Designing a minibinder against a Rieske domain-containing protein

Target sequence: MWVKVLDSAPKEGTMVKVTADDKNLFVTMNNGTLYAAENRCPHEDIELTLGCLKGNRVKCSLHGYSFDLVTGDSSEEDVDNMLTYPVKQENNEIYIEV

Starting binder sequence: GYEELFEEFFELAVEKNSEVLDEEEVEALRRVLQDGDSDALYALQDRLSPEGFEGVMAYIRGFAAVDDEEEFAELVEEVRQ

Structure prediction before any mutation:
């Protein structure tokens, strides 16, 4: 099910916290591509939007762990992957499939 | 080395945020940076004004973005300015 979460895409290089189907998610525009994922570090119970983007990864504000925006792959073998979601832009609006 | 860079970075972060941090919050910031302590981060968020927290978060994010000692040295030099 596609849920509208934003009226327009985030500014390049920013993460925007959104809610879809009672899930805490974020949307980001990174190098011209939209990504969406669960807004929670798999290692710590903190929001990934408190962290930063570097390359094509989001880095948690704690411990330096990072997660691939395409696959969710964790930088650490013993840390679960970030949960990613399909995202699209239609008529300037942003939708996430939950 | 890394330990010297860390202590200098921490001292700069405290100095640059000295108007918003009390002694307990300085200790919380150390636990965030040194130990990755999420309870300490929540404590800072709860105690500081939104503006104060954003000022401190700029340093926490800067530290989190560093991948090696060369980048850390660059960050420390940038903050010194």

All structures and binding outcomes described here were predicted by computer, and none was measured.

The first mutant carried S38K, in helix 3 of the binder, and its predicted affinity was higher than that of the starting design. The serine had formed a hydrogen bond with E44, in a loop of the target. The lysine bonded to the backbone of that residue and also packed against the target's I46 and L62. Lysine has a polar tip on a long hydrocarbon stem, so it can offer a hydrogen bond while covering nonpolar surface, and this double role probably accounted for the gain. The mutant became the working design.

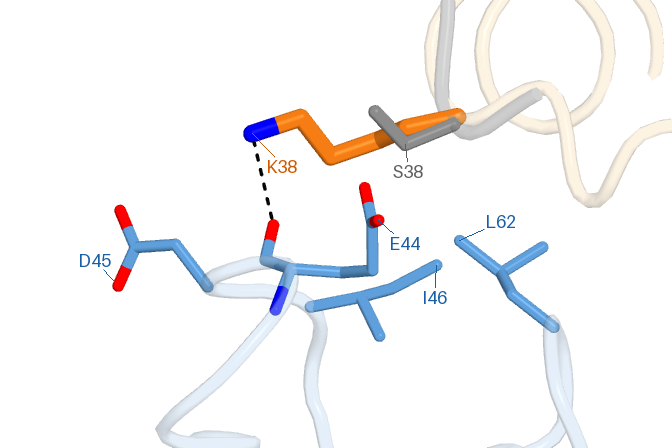
S38K is shown with the old side chain in gray, the new one in orange and the target's E44, D45, I46 and L62 in blue. The close-ups each come from a single predicted structure, whose polar contacts are dashed; a bond that most other predictions lack is treated as absent in the text.

The next mutant combined F53W and R61A, both in helix 4, and came out far behind the working design in the prediction. The binder's F53 had rested against the target's L50, whereas the tryptophan hardly reached it. The binder's R61 had hydrogen-bonded to the backbone of target residues T49, L50 and G51 and packed against the latter two. Alanine only grazed this region, and the binder's L41 also lost its packing on the target's I46. Removing an arginine that could bond to several backbone groups was plausibly costly, but the two mutations were not tested separately. Neither was kept.

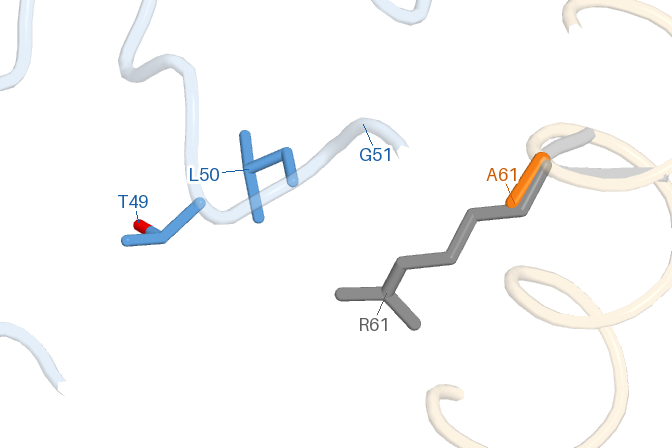
R61A is shown beside the target's T49, L50 and G51.

M57E together with A65V, also in helix 4, was predicted to be very harmful. In the working design, M57 lay against the target's L50, and the backbone of A65 hydrogen-bonded to the target's K54 and K59. The mutant could not be placed on the target with confidence, so there were no new contacts to interpret. Glutamate puts a charge beside a leucine, and valine branches close to the backbone and suits a helix less well than alanine. Either could have contributed, and both were dropped.

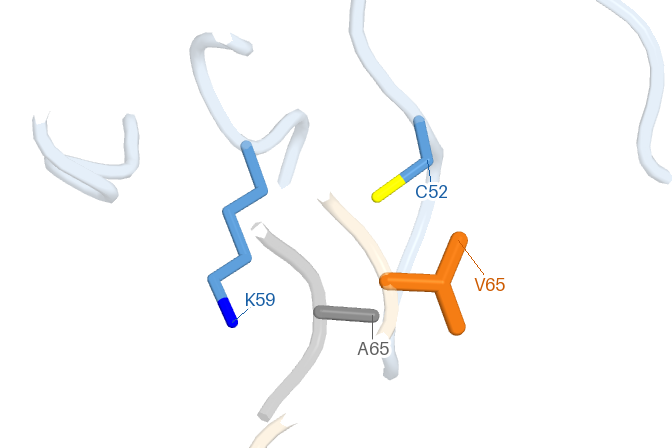
A65V is shown with the target's C52 and K59.

With A65I alone, predicted affinity was lower. The isoleucine retained the backbone hydrogen bonds to the target's K54 and K59 and added packing against its C52 and K54, so the contacts did not explain the loss. One possibility is that a branched side chain fitted awkwardly where the helix ran close to the target. Additional contact did not guarantee a better design, and the alanine stayed.

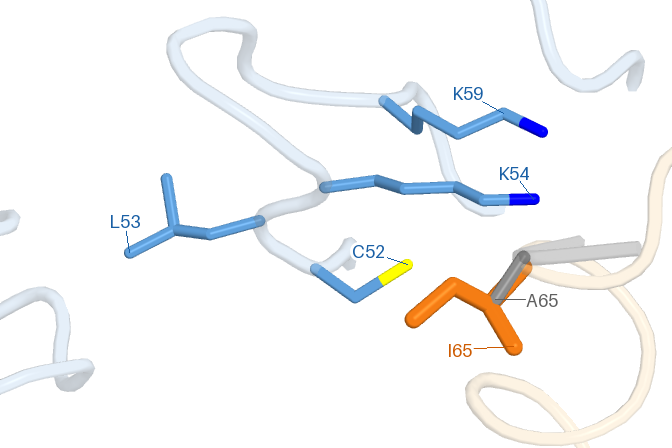
A65I is shown among the target's C52, L53, K54 and K59.

A64Q, at the neighboring position, was predicted to be harmless but brought no clear benefit. The alanine had packed on the target's S61 and bonded through its backbone to the target's K59. Glutamine preserved both interactions, added hydrogen bonds to the backbone of target residues S61, L62 and G64, and packed on G64. Elsewhere, the binder's R61 gained contact with the target's C52, while the binder's A65 lost its bond to K59. The gains and the loss may have offset one another, particularly since polar groups must give up bonds to water before bonding to a partner. The working design remained the S38K mutant.

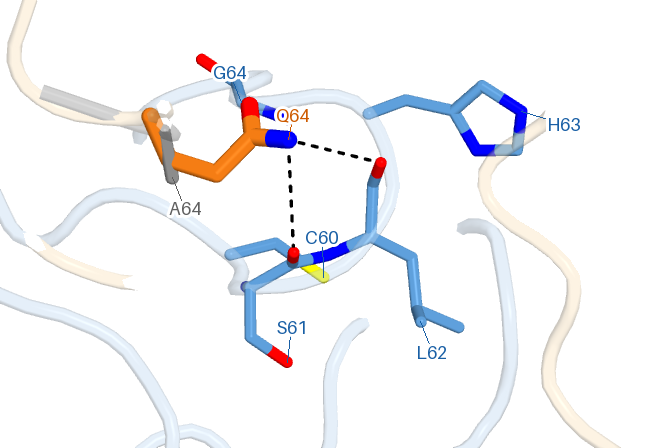
A64Q is shown next to the target's C60, S61, L62, H63 and G64.

The binder mutation E51G left predicted affinity essentially unchanged. This position lay in helix 4, but neither the glutamate nor the glycine made lasting contact with the target, which probably explains the indifference. Glycine tends to destabilize helices, although no such cost was apparent in this outcome. The mutation was not carried forward.

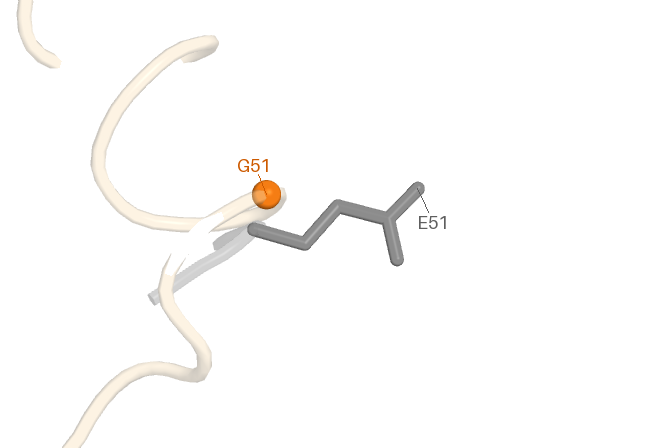
E51G is shown with no target residue near enough to be drawn.

The pair D37E and E71T came out well behind in the prediction. Position 37, in a binder loop, only brushed the target's L62 as either aspartate or glutamate. E71, in helix 5, had formed a salt bridge with the target's K54, and the shorter, uncharged threonine made no stable contact. The contacts pointed to the missing salt bridge as the likelier cause, although this mutant could not separate the two mutations. Both were discarded.

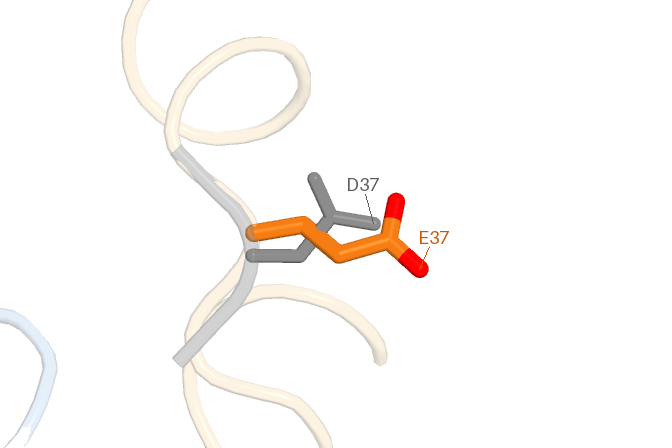
D37E is shown without target residues, since none lies close enough to be drawn.

L41A, in helix 3, was predicted to be harmful. The leucine had packed against the target's I46 and L62, and the alanine scarcely touched either. Nonpolar side chains favor association when they fit together and exclude water. Trimming leucine to a methyl group probably left this patch poorly covered, and L41 was retained.

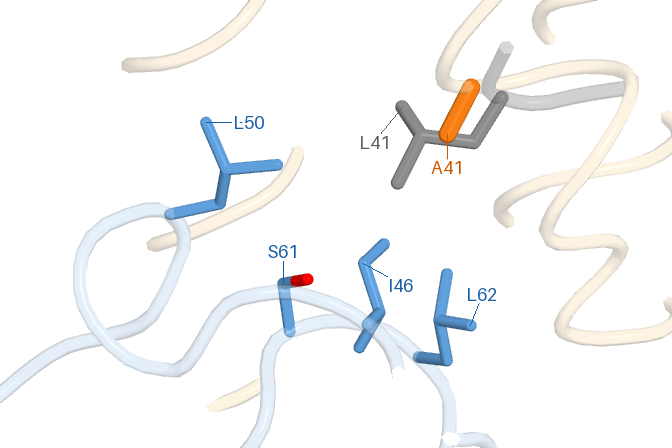
L41A is shown facing the target's I46, L50, S61 and L62.

When L41Y was combined with A64W, predicted affinity was much lower, and no reliable bound arrangement emerged. The mutations replaced the leucine that met the target's I46 and L62 and the alanine that sat against its S61 and bonded to its K59. Two large, rigid aromatic side chains may have crowded the interface, but the effect of either alone remained unknown. The working design was left as it was.

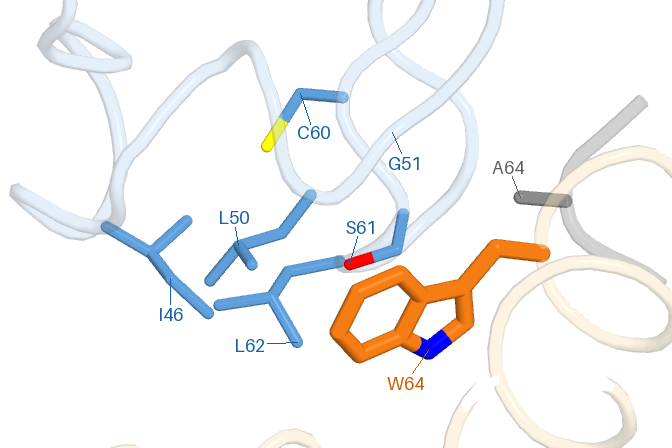
A64W is shown with the target's I46, L50, G51, C60, S61 and L62.

M57F with E71K was predicted to be strongly harmful, and this mutant also lacked a trustworthy position on the target. Phenylalanine is nonpolar, but it cannot bend as methionine can to fit against the target's L50. Lysine at binder position 71 replaced the salt-bridge partner of the target's K54 with a like charge. Poor shape and charge repulsion were both reasonable explanations, and neither mutation was adopted.

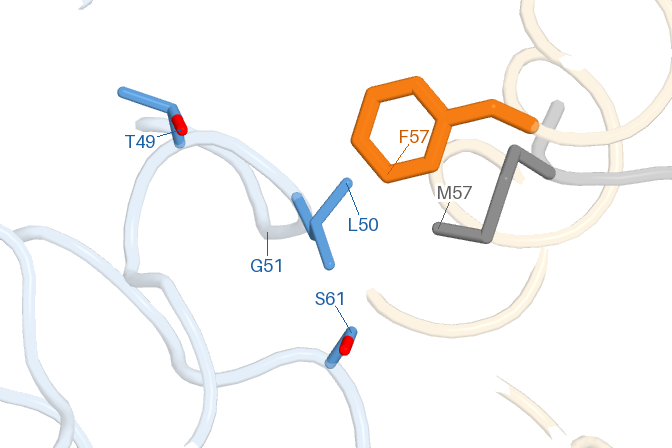
M57F is shown near the target's T49, L50, G51 and S61.

The mutant carrying Y42L and A64Q came out ahead in the prediction. Y42, in helix 3, had bonded to the backbone of the target's D45 and packed on its I46 in the starting design, but in the working design it made only glancing contact with them. Leucine restored packing on I46. The glutamine again bonded to the backbone of the target's S61, L62 and G64 while keeping the contacts of the alanine, and the binder's A65 again lost its bond to the target's K59. Because A64Q alone had been neutral, the gain probably came from the leucine's fit against I46, either by itself or in cooperation with the glutamine. The working design now carried S38K, Y42L and A64Q.

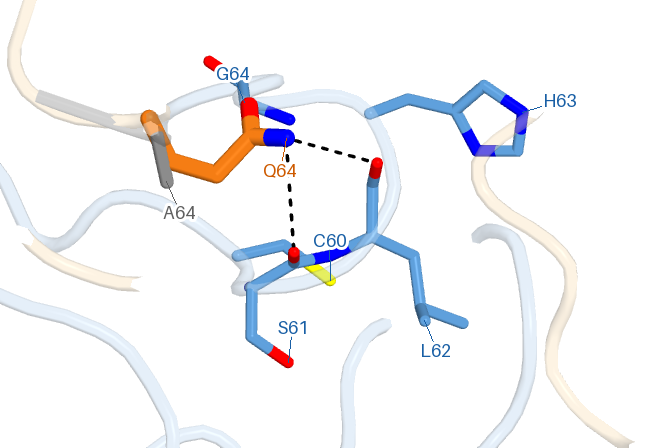
A64Q is shown alongside the target's C60, S61, L62, H63 and G64.

E71L lowered predicted affinity sharply relative to this new working design. The salt bridge to the target's K54 disappeared, and the leucine found no steady contact to replace it. Leucine suits a helix well but offers nothing to a lysine's charged tip. As a single mutation, it showed that the prediction was sensitive to position 71 itself and supported the earlier suspicion about E71T. The glutamate was kept.

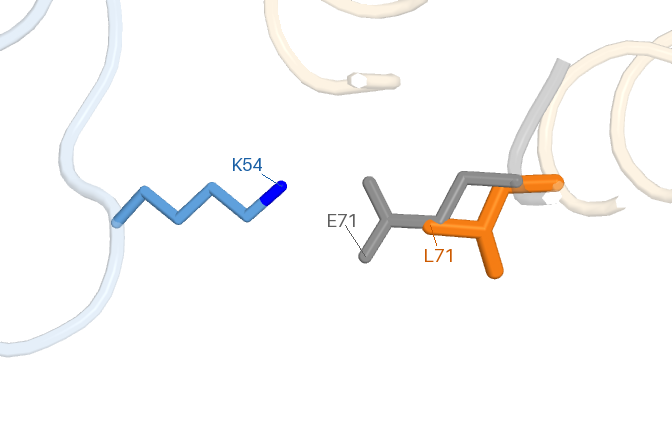
E71L is shown opposite the target's K54.

K38R was predicted to be harmless, with no real advantage. Like the lysine, the arginine bonded to the backbone of the target's E44 and packed on its L62, and it added a bond to the backbone of the target's D45. Both residues have a long stem and a positive, hydrogen-donating tip, which appeared to be sufficient here. The working design kept its lysine.

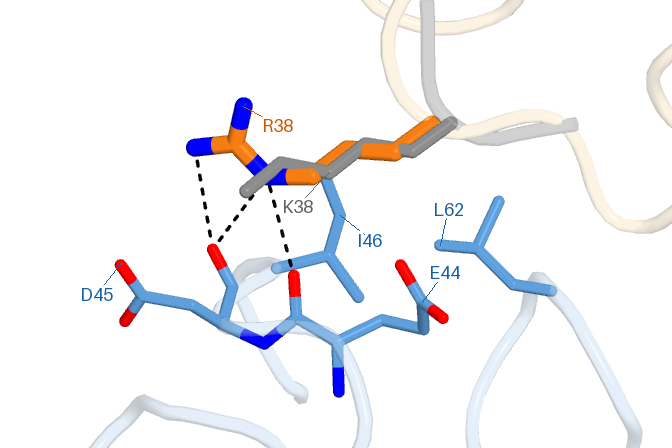
K38R is shown with the target's E44, D45, I46 and L62.

M57R fell far behind in the prediction. The methionine had packed on the target's L50, and with arginine no dependable complex was obtained. A long, flexible side chain was evidently not enough, perhaps because it brought a charge to a nonpolar contact. Mutants with glutamate or phenylalanine here had also fared very badly, though each carried a second mutation. Together the results suggested a need for both nonpolar character and a suitable shape, and M57 stayed.

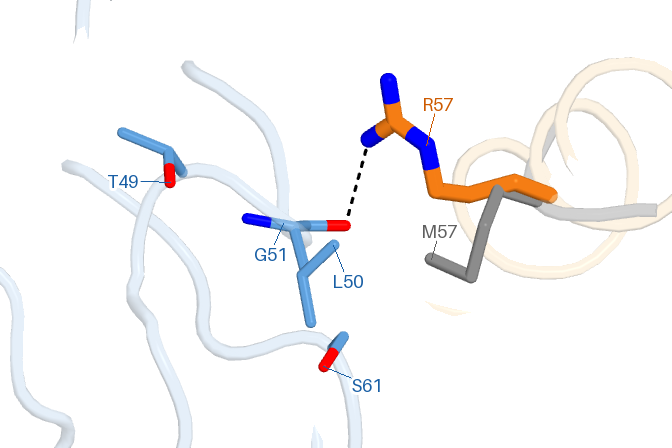
M57R is shown close to the target's T49, L50, G51 and S61.

E71Q was predicted to be harmful. Glutamine has nearly the shape of glutamate and still hydrogen-bonded to the target's K54, but without a charge it could not form the salt bridge. The penalty was smaller than that of E71L. This ordering suggested that a hydrogen bond recovered part of the benefit and that the negative charge supplied the rest. The mutation was not retained.

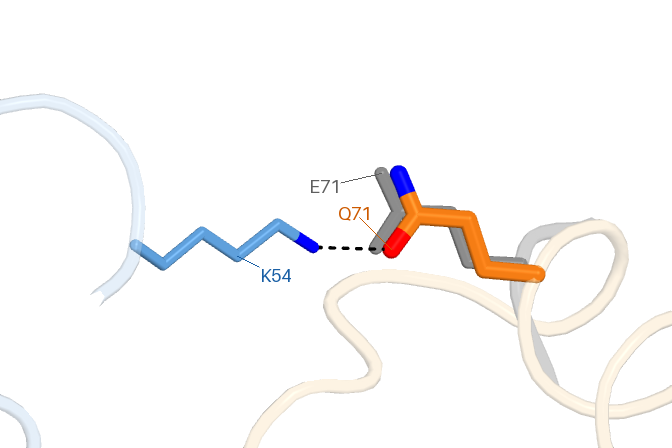
E71Q is shown with the target's K54.

With D37Q, predicted affinity stayed about level. The glutamine, like the aspartate, lay at the fringe of the target's L62. This loop position seemed not to need its charge, a finding consistent with position 71 having caused the loss in the D37E and E71T pair. The working design did not change.

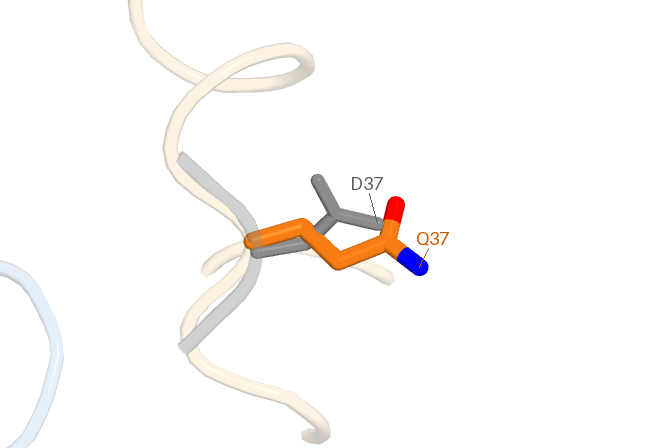
D37Q is shown on its own, with no target residue within drawing range.

I60S, in helix 4, gave a much lower predicted affinity. Both isoleucine and serine made only marginal contact with the target's S61, so the direct contacts did not account for the drop. Elsewhere, however, the binder's D35 lost its backbone hydrogen bond to the target's H63, and the binder's Q64 lost its bond to the backbone of the target's L62. The isoleucine may have supported the packing that held these binder residues in place. It was left in the design.

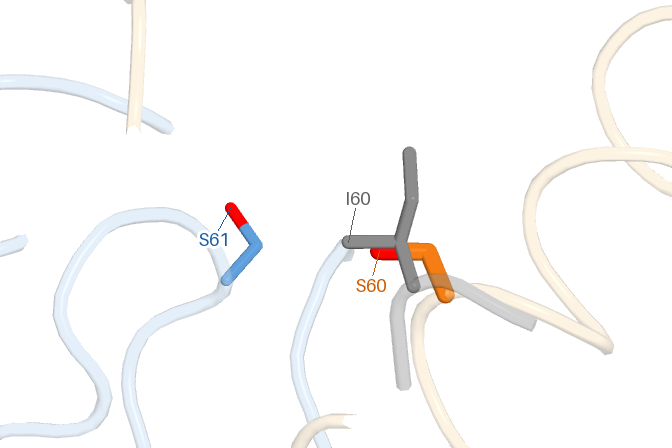
I60S is shown beside the target's S61.

Q64R was predicted to be helpful. The arginine kept the backbone bond to the target's K59, the bonds to the backbone of its S61 and L62, and the packing on S61. It gave up the bond to the target's G64 but packed against its H63, and the binder's K38 gained a bond to the backbone of the target's D45. Arginine's reach and flat, hydrogen-donating end may have let it cover more of this loop than glutamine could. The mutant became the working design.

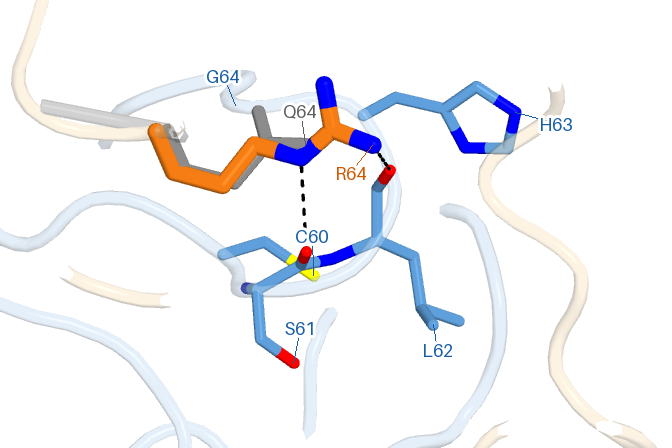
Q64R is shown against the target's C60, S61, L62, H63 and G64.

That mutant was the best design overall. It differed from the start by S38K, Y42L and A64R, came out far ahead of it in the prediction, and had a confidently modelled interface.

Final binder sequence: GYEELFEEFFELAVEKNSEVLDEEEVEALRRVLQDGDKDALLALQDRLSPEGFEGVMAYIRGFRAVDDEEEFAELVEEVRQ

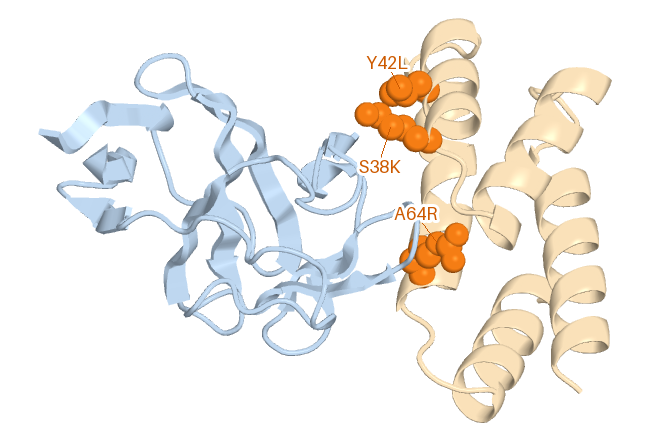
The whole final complex is shown with the target in pale blue, the binder in pale orange and the side chains that differ from the start as orange spheres.

Against this target, the predictions favored well-fitted nonpolar side chains on two patches. The binder's L41 and L42 and the stem of K38 covered the patch formed by the target's I46 and L62, while the binder's F53 and M57 met the target's L50. Around these patches, they favored long, positive side chains that could bond to the target's backbone: lysine or arginine at binder position 38 for the target's E44 and D45, arginine at 61 for its T49 to G51, and arginine at 64 for its S61 and L62. The target's lysines were best met by acids, with the binder's E71 pairing with K54, and its D67, which was never varied, pairing with K54 and K59. Backbone bonds from the binder's D35, R64 and A65 to the target's H63, K59 and K54, respectively, completed the interface.

The predictions also favored keeping alanine at binder position 65 and isoleucine at 60, despite the latter's slight direct contact, while positions 37 and 51 tolerated the single mutations tried. They argued against shrinking L41, putting a charge at 57, removing the charge at 71, or placing a bulky branched residue at 65. Larger aromatic residues at the interface and the removal of R61 also looked unfavorable, although that evidence came only from double mutants.